# Fitting a minibinder to a nucleotidyltransferase domain

How can a small protein cover a nonpolar patch while accommodating the charges around it? That is the problem at this site on a nucleotidyltransferase domain-containing protein from Deinococci. A helix exposes leucines, a tyrosine and a glycine, with acidic and basic side chains close by and a strand alongside.

Target sequence: MFNLERASEQAREHRVKRLELFGSAARGTPNPGDYDFLVEFEPLPPLEHGRMYLGLLDALEKLCDAKVDLLERTAIQNPYFLSAIEADRKVLYAA

Starting binder, 81 residues: SEEELREKAREILKRVFDSVSSEEVYKNVKKAIKYLKYLTASQVQILIDYMKYRIEMGSPELKPLLKLAEKELKKKQAEQR

The predicted pose of the binder on its target:
């Protein structure tokens, strides 16, 4: 079961500037098969950035007990995708 | 299976960021390049950013591997829905 406060704690521990949930879990689907997160990290050197990304991914998968899709905003190019998730997006953490 | 290959690709990527020496970085990046199709666009991006940093710090041997990763990232971004 997903816990909002635990996800926020993981975001803080991993140098996250902003973490949002979207997709079926954000819409309240019970027991979703996958969880979709959109992340922005604070400005970090590339080595630390990679470590924090992969560490956060592991932490969220453990918390959700499910597969997690952890997307960085800068890696998303499709404007229709960004528009489609706007209504679903739920802010879990903002530094 | 594809799931097993995705898990392996992620483990190799973690080893890149756990590498200590330039020799370990090169070895592990080279392995990660073989599994690029099993990484997500975000995962390929963090690999690219790190390779660019290492090249700037004096690891030009990574340049051919960087080109391969950049090509794959463009492909993944074109396939985004």
């Amino acid at each position: 079961m997903f816990n909002l406060e635990r996800a926020s704690e993981q975001a803080r521990e991993h140098r996250v500037k902003r973490l949002e949930l979207f997709g079926s879990a954000a819409r309240g689907t019970p027991n979703p098969g996958d969880y979709d997160f959109l992340v922005e990290f604070e400005p970090l050197p590339p080595l630390e950035h990679g470590r924090m990304y992969l560490g956060l991914l592991d932490a969220l998968e453990k918390l959700c007990d499910a597969k997690v899709d952890l997307l960085e905003r800068t890696a998303i190019q499709n404007p229709y995708f960004l528009s489609a998730i706007e209504a679903d997006r739920k802010v879990l953490y903002a530094a | 299976s594809e799931e097993e290959l995705r898990e392996k690709a992620r483990e190799i990527l973690k080893r890149v960021f756990d590498s200590v020496s330039s020799e370990e970085v090169y070895k592990n990046v080279k392995k990660a390049i073989k599994y690029l199709k099993y990484l997500t666009a975000s995962q390929v991006q963090i690999l690219i950013d790190y390779m660019k940093y290492r090249i700037e710090m004096g690891s030009p041997e990574l340049k051919p591997l960087l080109k391969l990763a950049e090509k794959e990232l463009k492909k993944k971004q074109a396939e985004q829905r």

The binder meets the site mainly with helices 1 and 3. Each mutant is made from, and compared with, the best design so far, called the template. Nothing here is measured: the structures are predicted, and binding changes reflect a model's score for each interface.

## The strand edge and its surroundings

What do S42K, Q77T and R81F do together? The mutant is predicted to bind more weakly. In helix 3, Lys42 forms a salt bridge with target Glu72 but gives up serine's hydrogen bond to that residue's backbone. At the binder's tail, Thr77 and Phe81 lose the contacts with target Gln77 and Asn78, and helix 3 sheds some packing. The new charge pair apparently cannot offset these losses, though no single swap can be blamed.

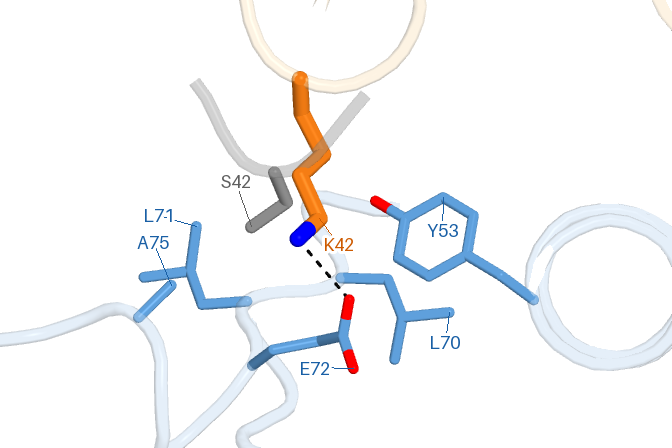
S42K near target Tyr53, Leu71 and Glu72, with the old side chain gray, the new one orange and target residues blue. Dashes in these pictures mark polar contacts in a single prediction; the text follows the consensus of the predictions, so the two can differ.

How does S42D fare on its own? It is computed to be favorable, and Asp42 enters the template. Aspartate keeps the hydrogen bond to the target's Glu72 backbone and the packing on its Tyr53, and adds packing on its Leu71. A snugger fit against the strand seems to outweigh both the nearby like charge of Glu72 and looser packing by binder Gln43.

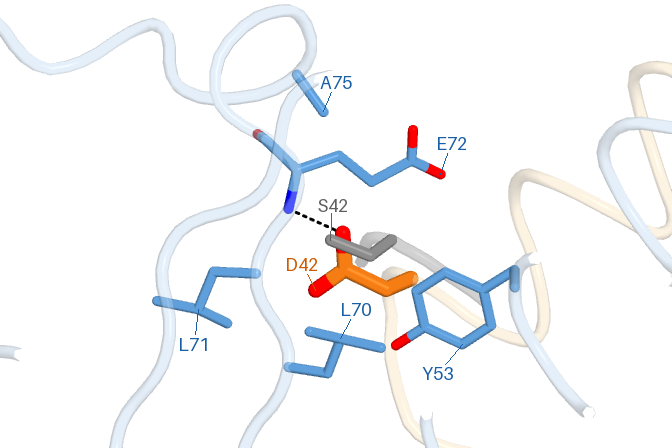
S42D beside target Tyr53, Leu71 and Glu72.

Does Q45N, farther along helix 3, make a difference? Predicted binding is about the same, so the template stands. Gln45 has no steady contact, and the shorter asparagine only grazes target Ala75.

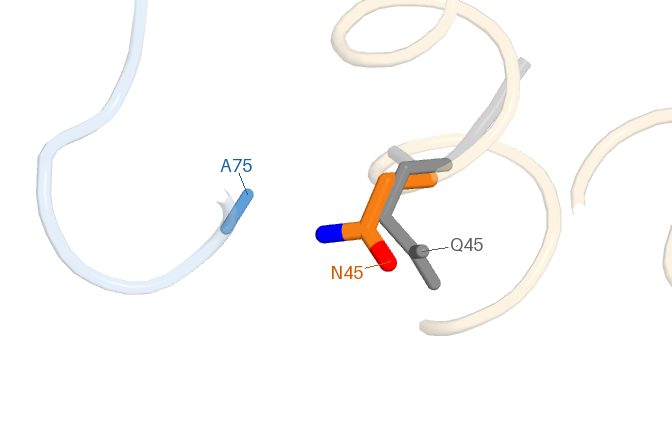
Q45N near target Ala75.

What follows from A32I, D42S and I46V? This mutant is far inferior by the score. Ser42 keeps the backbone hydrogen bond but loses target Leu71. Binder Ile46 lies across target Gly50, Tyr53 and Leu54, whereas valine, one carbon smaller, holds only the tyrosine. Position 32, in helix 2, makes no steady contact either way. Thinner packing at 42 and 46 is a plausible cause, even though binder Gln43 regains target Tyr53.

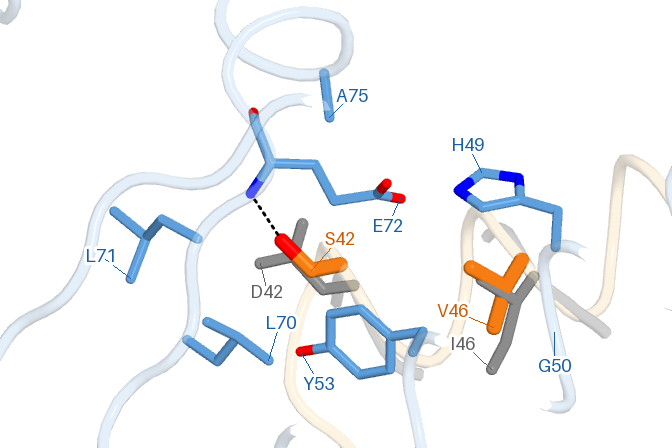
D42S and I46V facing target Gly50, Tyr53, Leu71 and Glu72.

And R81N, at the binder's C-terminus? The score is essentially unchanged, and the swap is not kept. In this template Arg81 merely brushes target Asn78, as does its replacement, so the long, charged side chain appears to add little.

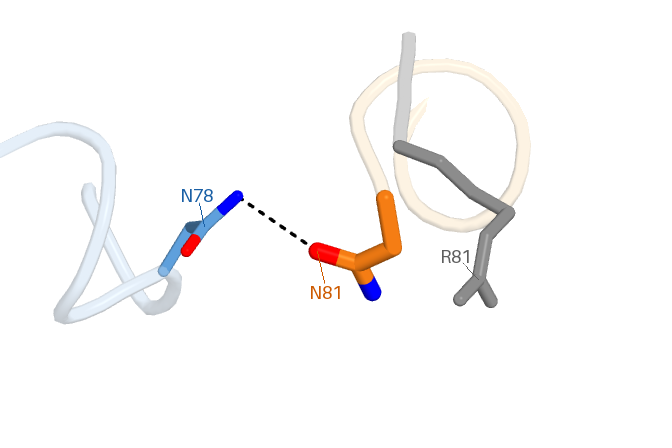
R81N near target Asn78.

## The face of the target helix

What happens with the aromatic swaps L13W, K14Y and Q43H? The mutant is predicted to bind far worse, and the model cannot place it reliably. In the template, Leu13 and Lys14 of helix 1 both pack on target Leu54, and the lysine pairs with target Asp58. Tyrosine cannot supply that charge, and the larger rings may crowd the leucine. The part played by His43 is unknown.

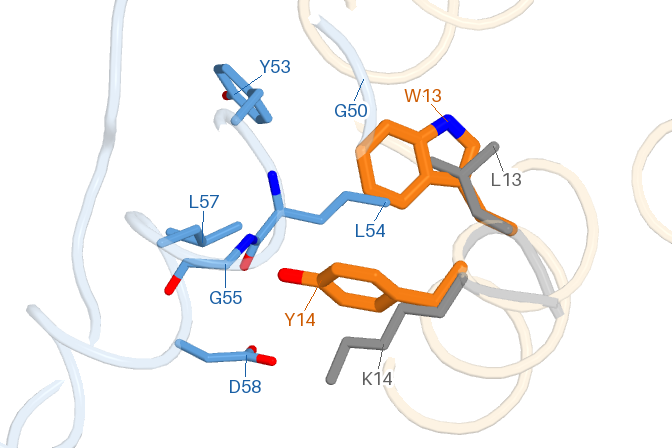
L13W and K14Y, laid onto the template's pose, near target Leu54, Leu57 and Asp58.

How do Q43M, I46L and Y53L, all in helix 3, compare? The mutant is predicted to bind more tightly, and all three swaps join the template. Met43 packs on target Tyr53, which glutamine only skimmed. Leu46 keeps target Gly50 and Tyr53 while trading Leu54 for His49. Binder Leu53 rests on target Pro46, as the tyrosine did. Binder Asp42 and Asp49 also gain packing, on target Glu72 and Pro46 respectively. Better nonpolar cover around the target's tyrosine is a reasonable explanation, but the credit belongs to the set.

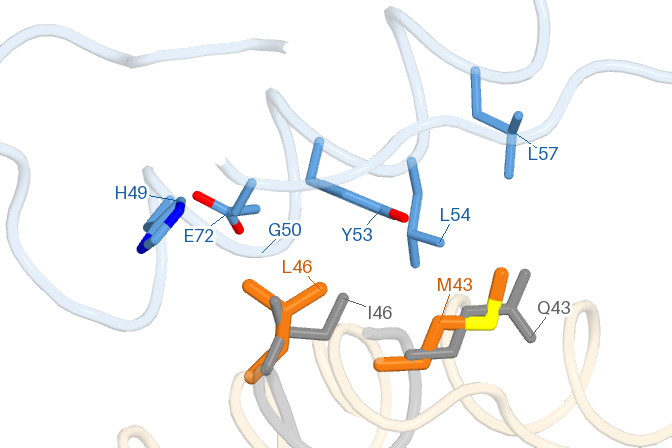
Q43M and I46L against target His49, Gly50, Tyr53 and Leu54.

What of L13I, D42E and L46M? The combination is computed to be strongly unfavorable. Ile13 still packs on target Leu54, and Met46 adds that residue to leucine's contacts. Glu42, however, loses both the packing on target Glu72 and the hydrogen bond to its backbone. Its extra methylene may put the carboxylate out of position, although the other swaps could also contribute.

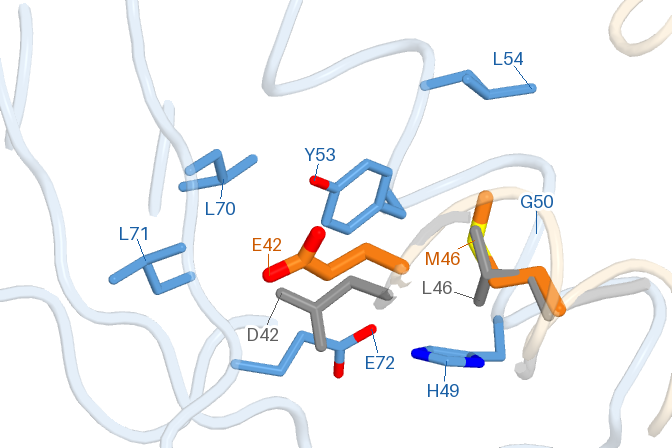
D42E and L46M near target His49, Tyr53, Leu54 and Glu72.

What does F17W do in helix 1? Binding is predicted to be much weaker. Phe17 packs on target Leu47, Gly50 and Leu54 and has a backbone hydrogen bond with target Arg51. Tryptophan keeps no steady contact, the binder shifts, and its Tyr50 leaves target Pro46. Glycine's lack of a side chain leaves a shallow hollow that probably fits a phenyl ring but not the larger indole.

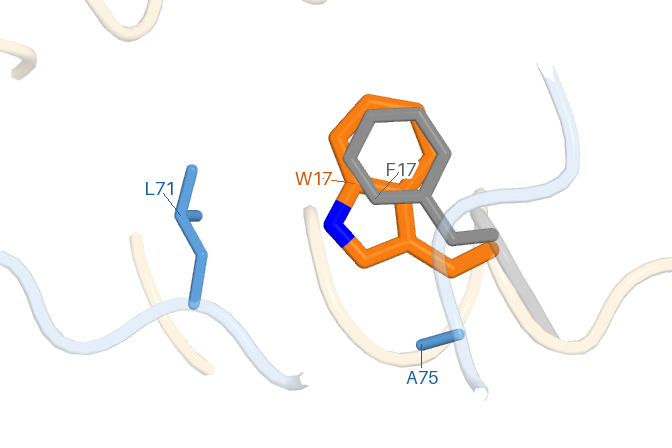
F17W with target Leu71 and Ala75, the old binder laid onto the new pose.

## Helix 3 and its neighbors in helix 1

How does D42S alone behave in the current template? It is inferior by the score. Serine still packs on target Tyr53 but here loses the packing and backbone hydrogen bond at target Glu72. This agrees with the earlier single swap: aspartate seems to sit better against the strand.

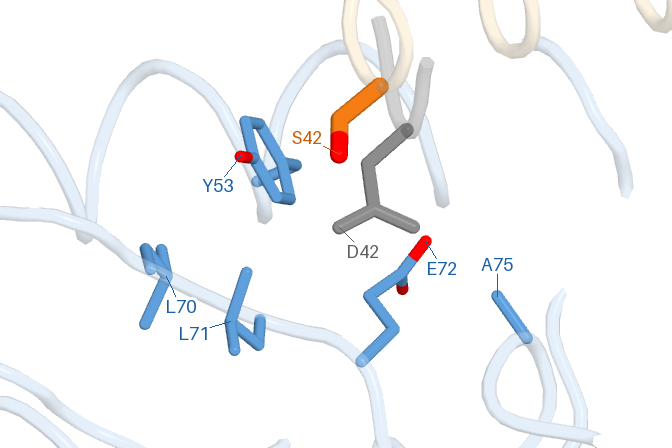
D42S beside target Tyr53 and Glu72.

What comes of M43K, D49T and L53A? The mutant is predicted to bind far more weakly, with no dependable pose. In the template, Met43 covers target Tyr53, while binder Asp49 and Leu53 lie against target Pro46. A charge beside the aromatic ring and shorter side chains at the proline could each cost something, but their effects cannot be separated.

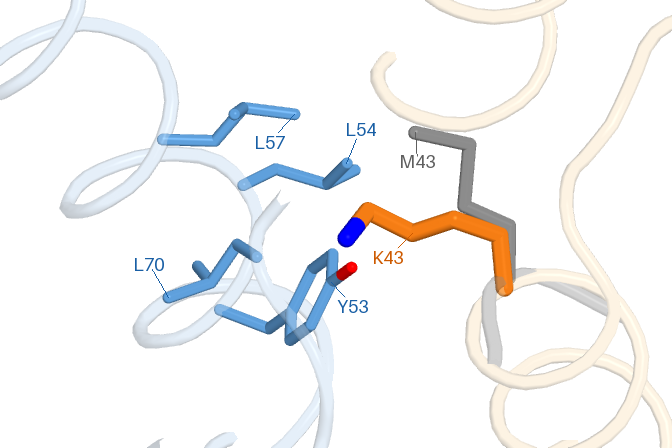
M43K, laid onto the template's pose, near target Tyr53, Leu54 and Leu57.

Where do D42S, L46V and M57Q leave the design? They leave it far inferior by the score. This time Ser42 retains aspartate's contacts, and position 57 has no steady contact before or after. Val46 keeps target His49 and Tyr53 but loses Gly50, and binder Tyr50 comes off target Pro46. A regained contact between the two chains' Gln77 residues does not make up the difference. Both mutants with Val46 lose the glycine, hinting that valine is too short, though both also carry Ser42.

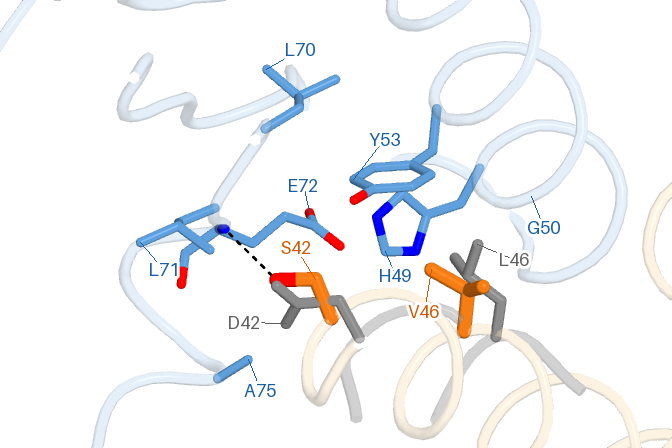
D42S and L46V facing target His49, Gly50, Tyr53 and Glu72.

What is the effect of R10S, F17L and Y50L? Predicted binding is much worse, and the binder's placement becomes uncertain. The template's Arg10 packs on target Leu57 and forms salt bridges with target Asp58 and Glu61, which serine cannot do. The leucines also replace flat rings that together cover the target's Pro46, Leu47, Gly50 and Leu54. Any of these losses could matter.

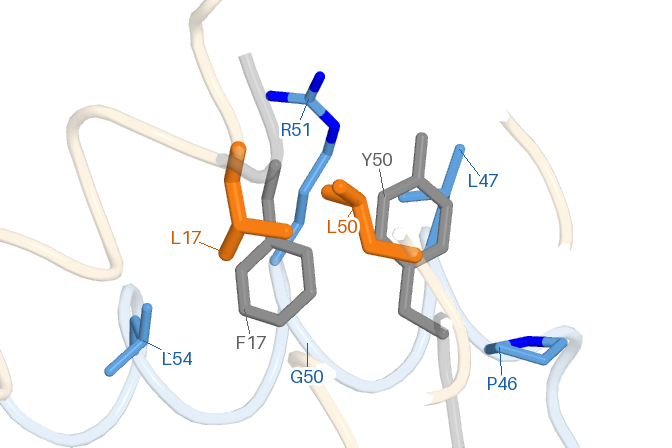
F17L and Y50L near target Pro46, Leu47, Gly50 and Leu54.

How does the single swap L46F turn out? It is computed to be highly unfavorable, and no convincing complex emerges. Leu46 sits among target His49, Gly50 and Tyr53, close to the helix backbone. A rigid phenyl ring is probably too bulky for that space.

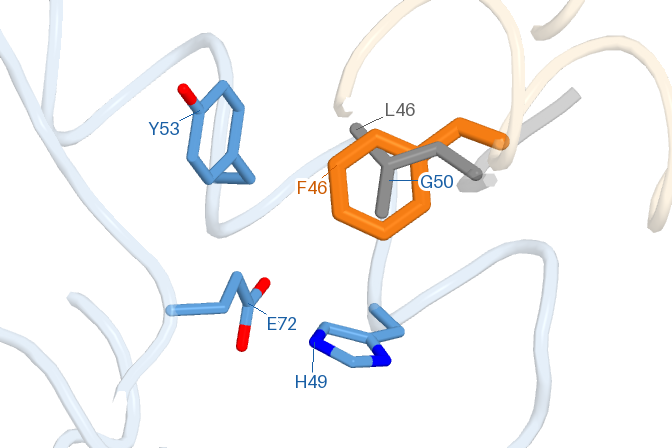
L46F among target His49, Gly50 and Tyr53.

What about R10M, D42S and M43W? This mutant is predicted to bind far worse and has no reliable pose. Methionine can offer nonpolar packing, but not arginine's salt bridges to target Asp58 and Glu61. Ser42 is already unfavorable alone, and Trp43 may crowd target Tyr53. The blame cannot be divided among them.

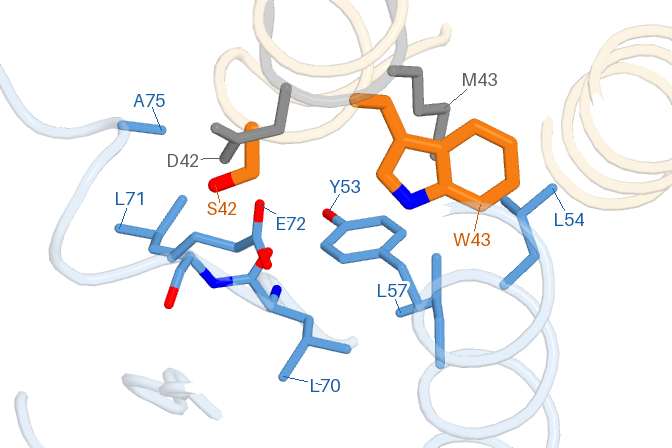
D42S and M43W near target Tyr53, Leu57 and Glu72.

Does L13N change anything? Predicted binding becomes far weaker, and the model no longer settles on a pose. Leu13 packs on target Leu54. Asparagine is broadly similar in shape but polar, so burying it there would likely cost hydrogen bonds to water with nothing in return. It may also destabilize the binder's own helix.

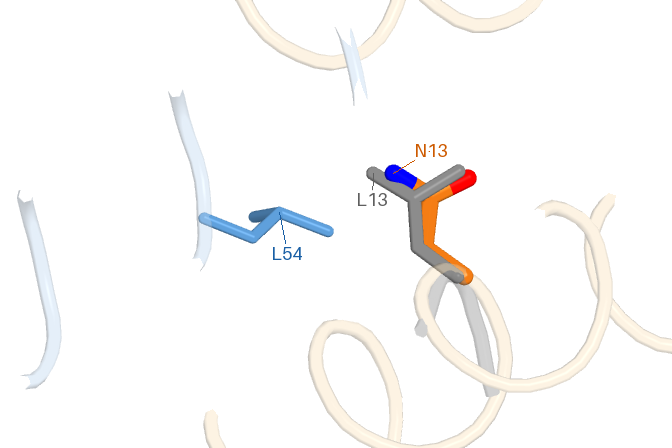
L13N, laid onto the template's pose, beside target Leu54.

And L46S? It is far inferior by the score, with the binder's position in doubt. A small, polar serine would leave much of the surface over target His49, Gly50 and Tyr53 uncovered. Taken with the phenylalanine result, this suggests that position 46 needs a nonpolar side chain of intermediate size.

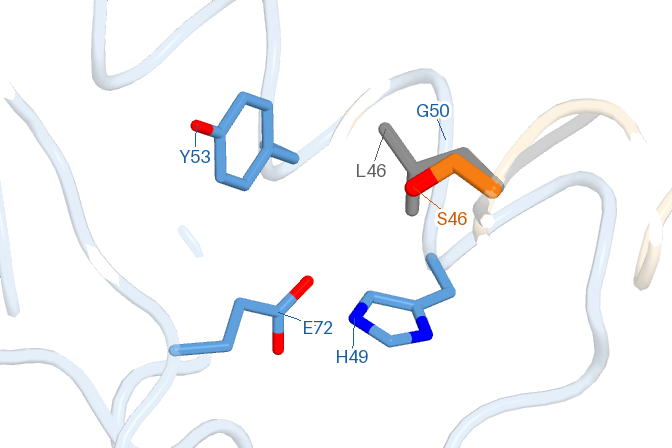
L46S, laid onto the template's pose, near target His49, Gly50 and Tyr53.

## The Pro46 rim and the binder's tail

What does L53Y, a return to the starting residue, do? The mutant is predicted to bind about as well, and Leu53 stays. Either side chain packs on target Pro46, and binder Asp49 loses its contact with the proline at no evident cost. The earlier gain from three swaps therefore probably comes from Met43, Leu46 or both.

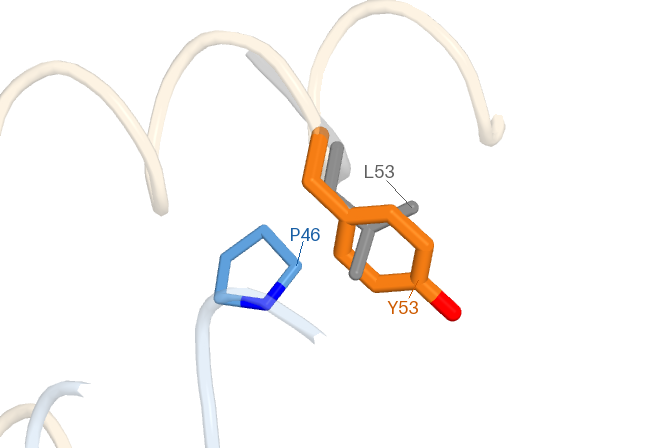
L53Y against target Pro46.

Does Q80N, in helix 4, matter? It is computed to be neutral, and the template is retained. Both amides make only glancing contact with target Asn78, so the tail again appears peripheral.

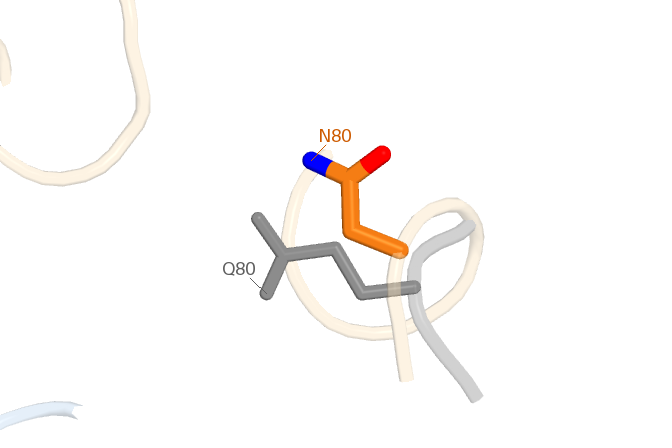
Q80N, with no target residue close enough to be drawn.

## The interface as a whole

The best design carries S42D, Q43M, I46L and Y53L. It is predicted to bind far more tightly than the starting binder, with a confidently modelled interface.

Final sequence: SEEELREKAREILKRVFDSVSSEEVYKNVKKAIKYLKYLTADMVQLLIDYMKLRIEMGSPELKPLLKLAEKELKKKQAEQR

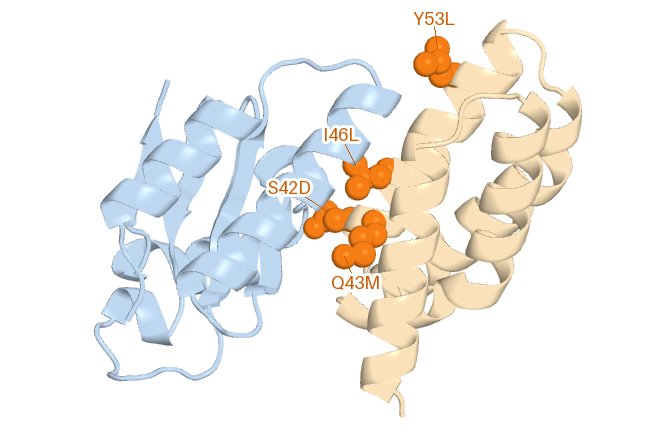
The final complex, with the target pale blue, the binder pale orange and side chains that differ from the start as orange spheres.

The predictions favor closely fitted nonpolar cover of the target helix around Gly50, Tyr53 and Leu54. The clearest preferences are for binder Phe17 over tryptophan, Leu13 over asparagine, and Leu46 over phenylalanine or serine. Met43 against the target's tyrosine belongs to the favored arrangement, though its own contribution is not isolated. Binder Tyr50 covers target Pro46 and Leu47, and binder position 53 accepts leucine or tyrosine.

At the edges, the predictions favor Asp42, which hydrogen-bonds to the backbone of target Glu72 despite the like charge. Binder Arg10 and Lys14 complement the acidic patch of target Asp58 and Glu61. They seem worth keeping, although they are replaced only alongside other swaps. Binder positions 45, 80 and 81 take asparagine with little effect.

The substitutions to avoid, on these predictions, are larger rings at binder positions 17 and 46, small polar groups at 13 and 46, and serine at 42. Valine at 46 and lysine or glutamate at 42 are also suspect, but only on the evidence of combined swaps.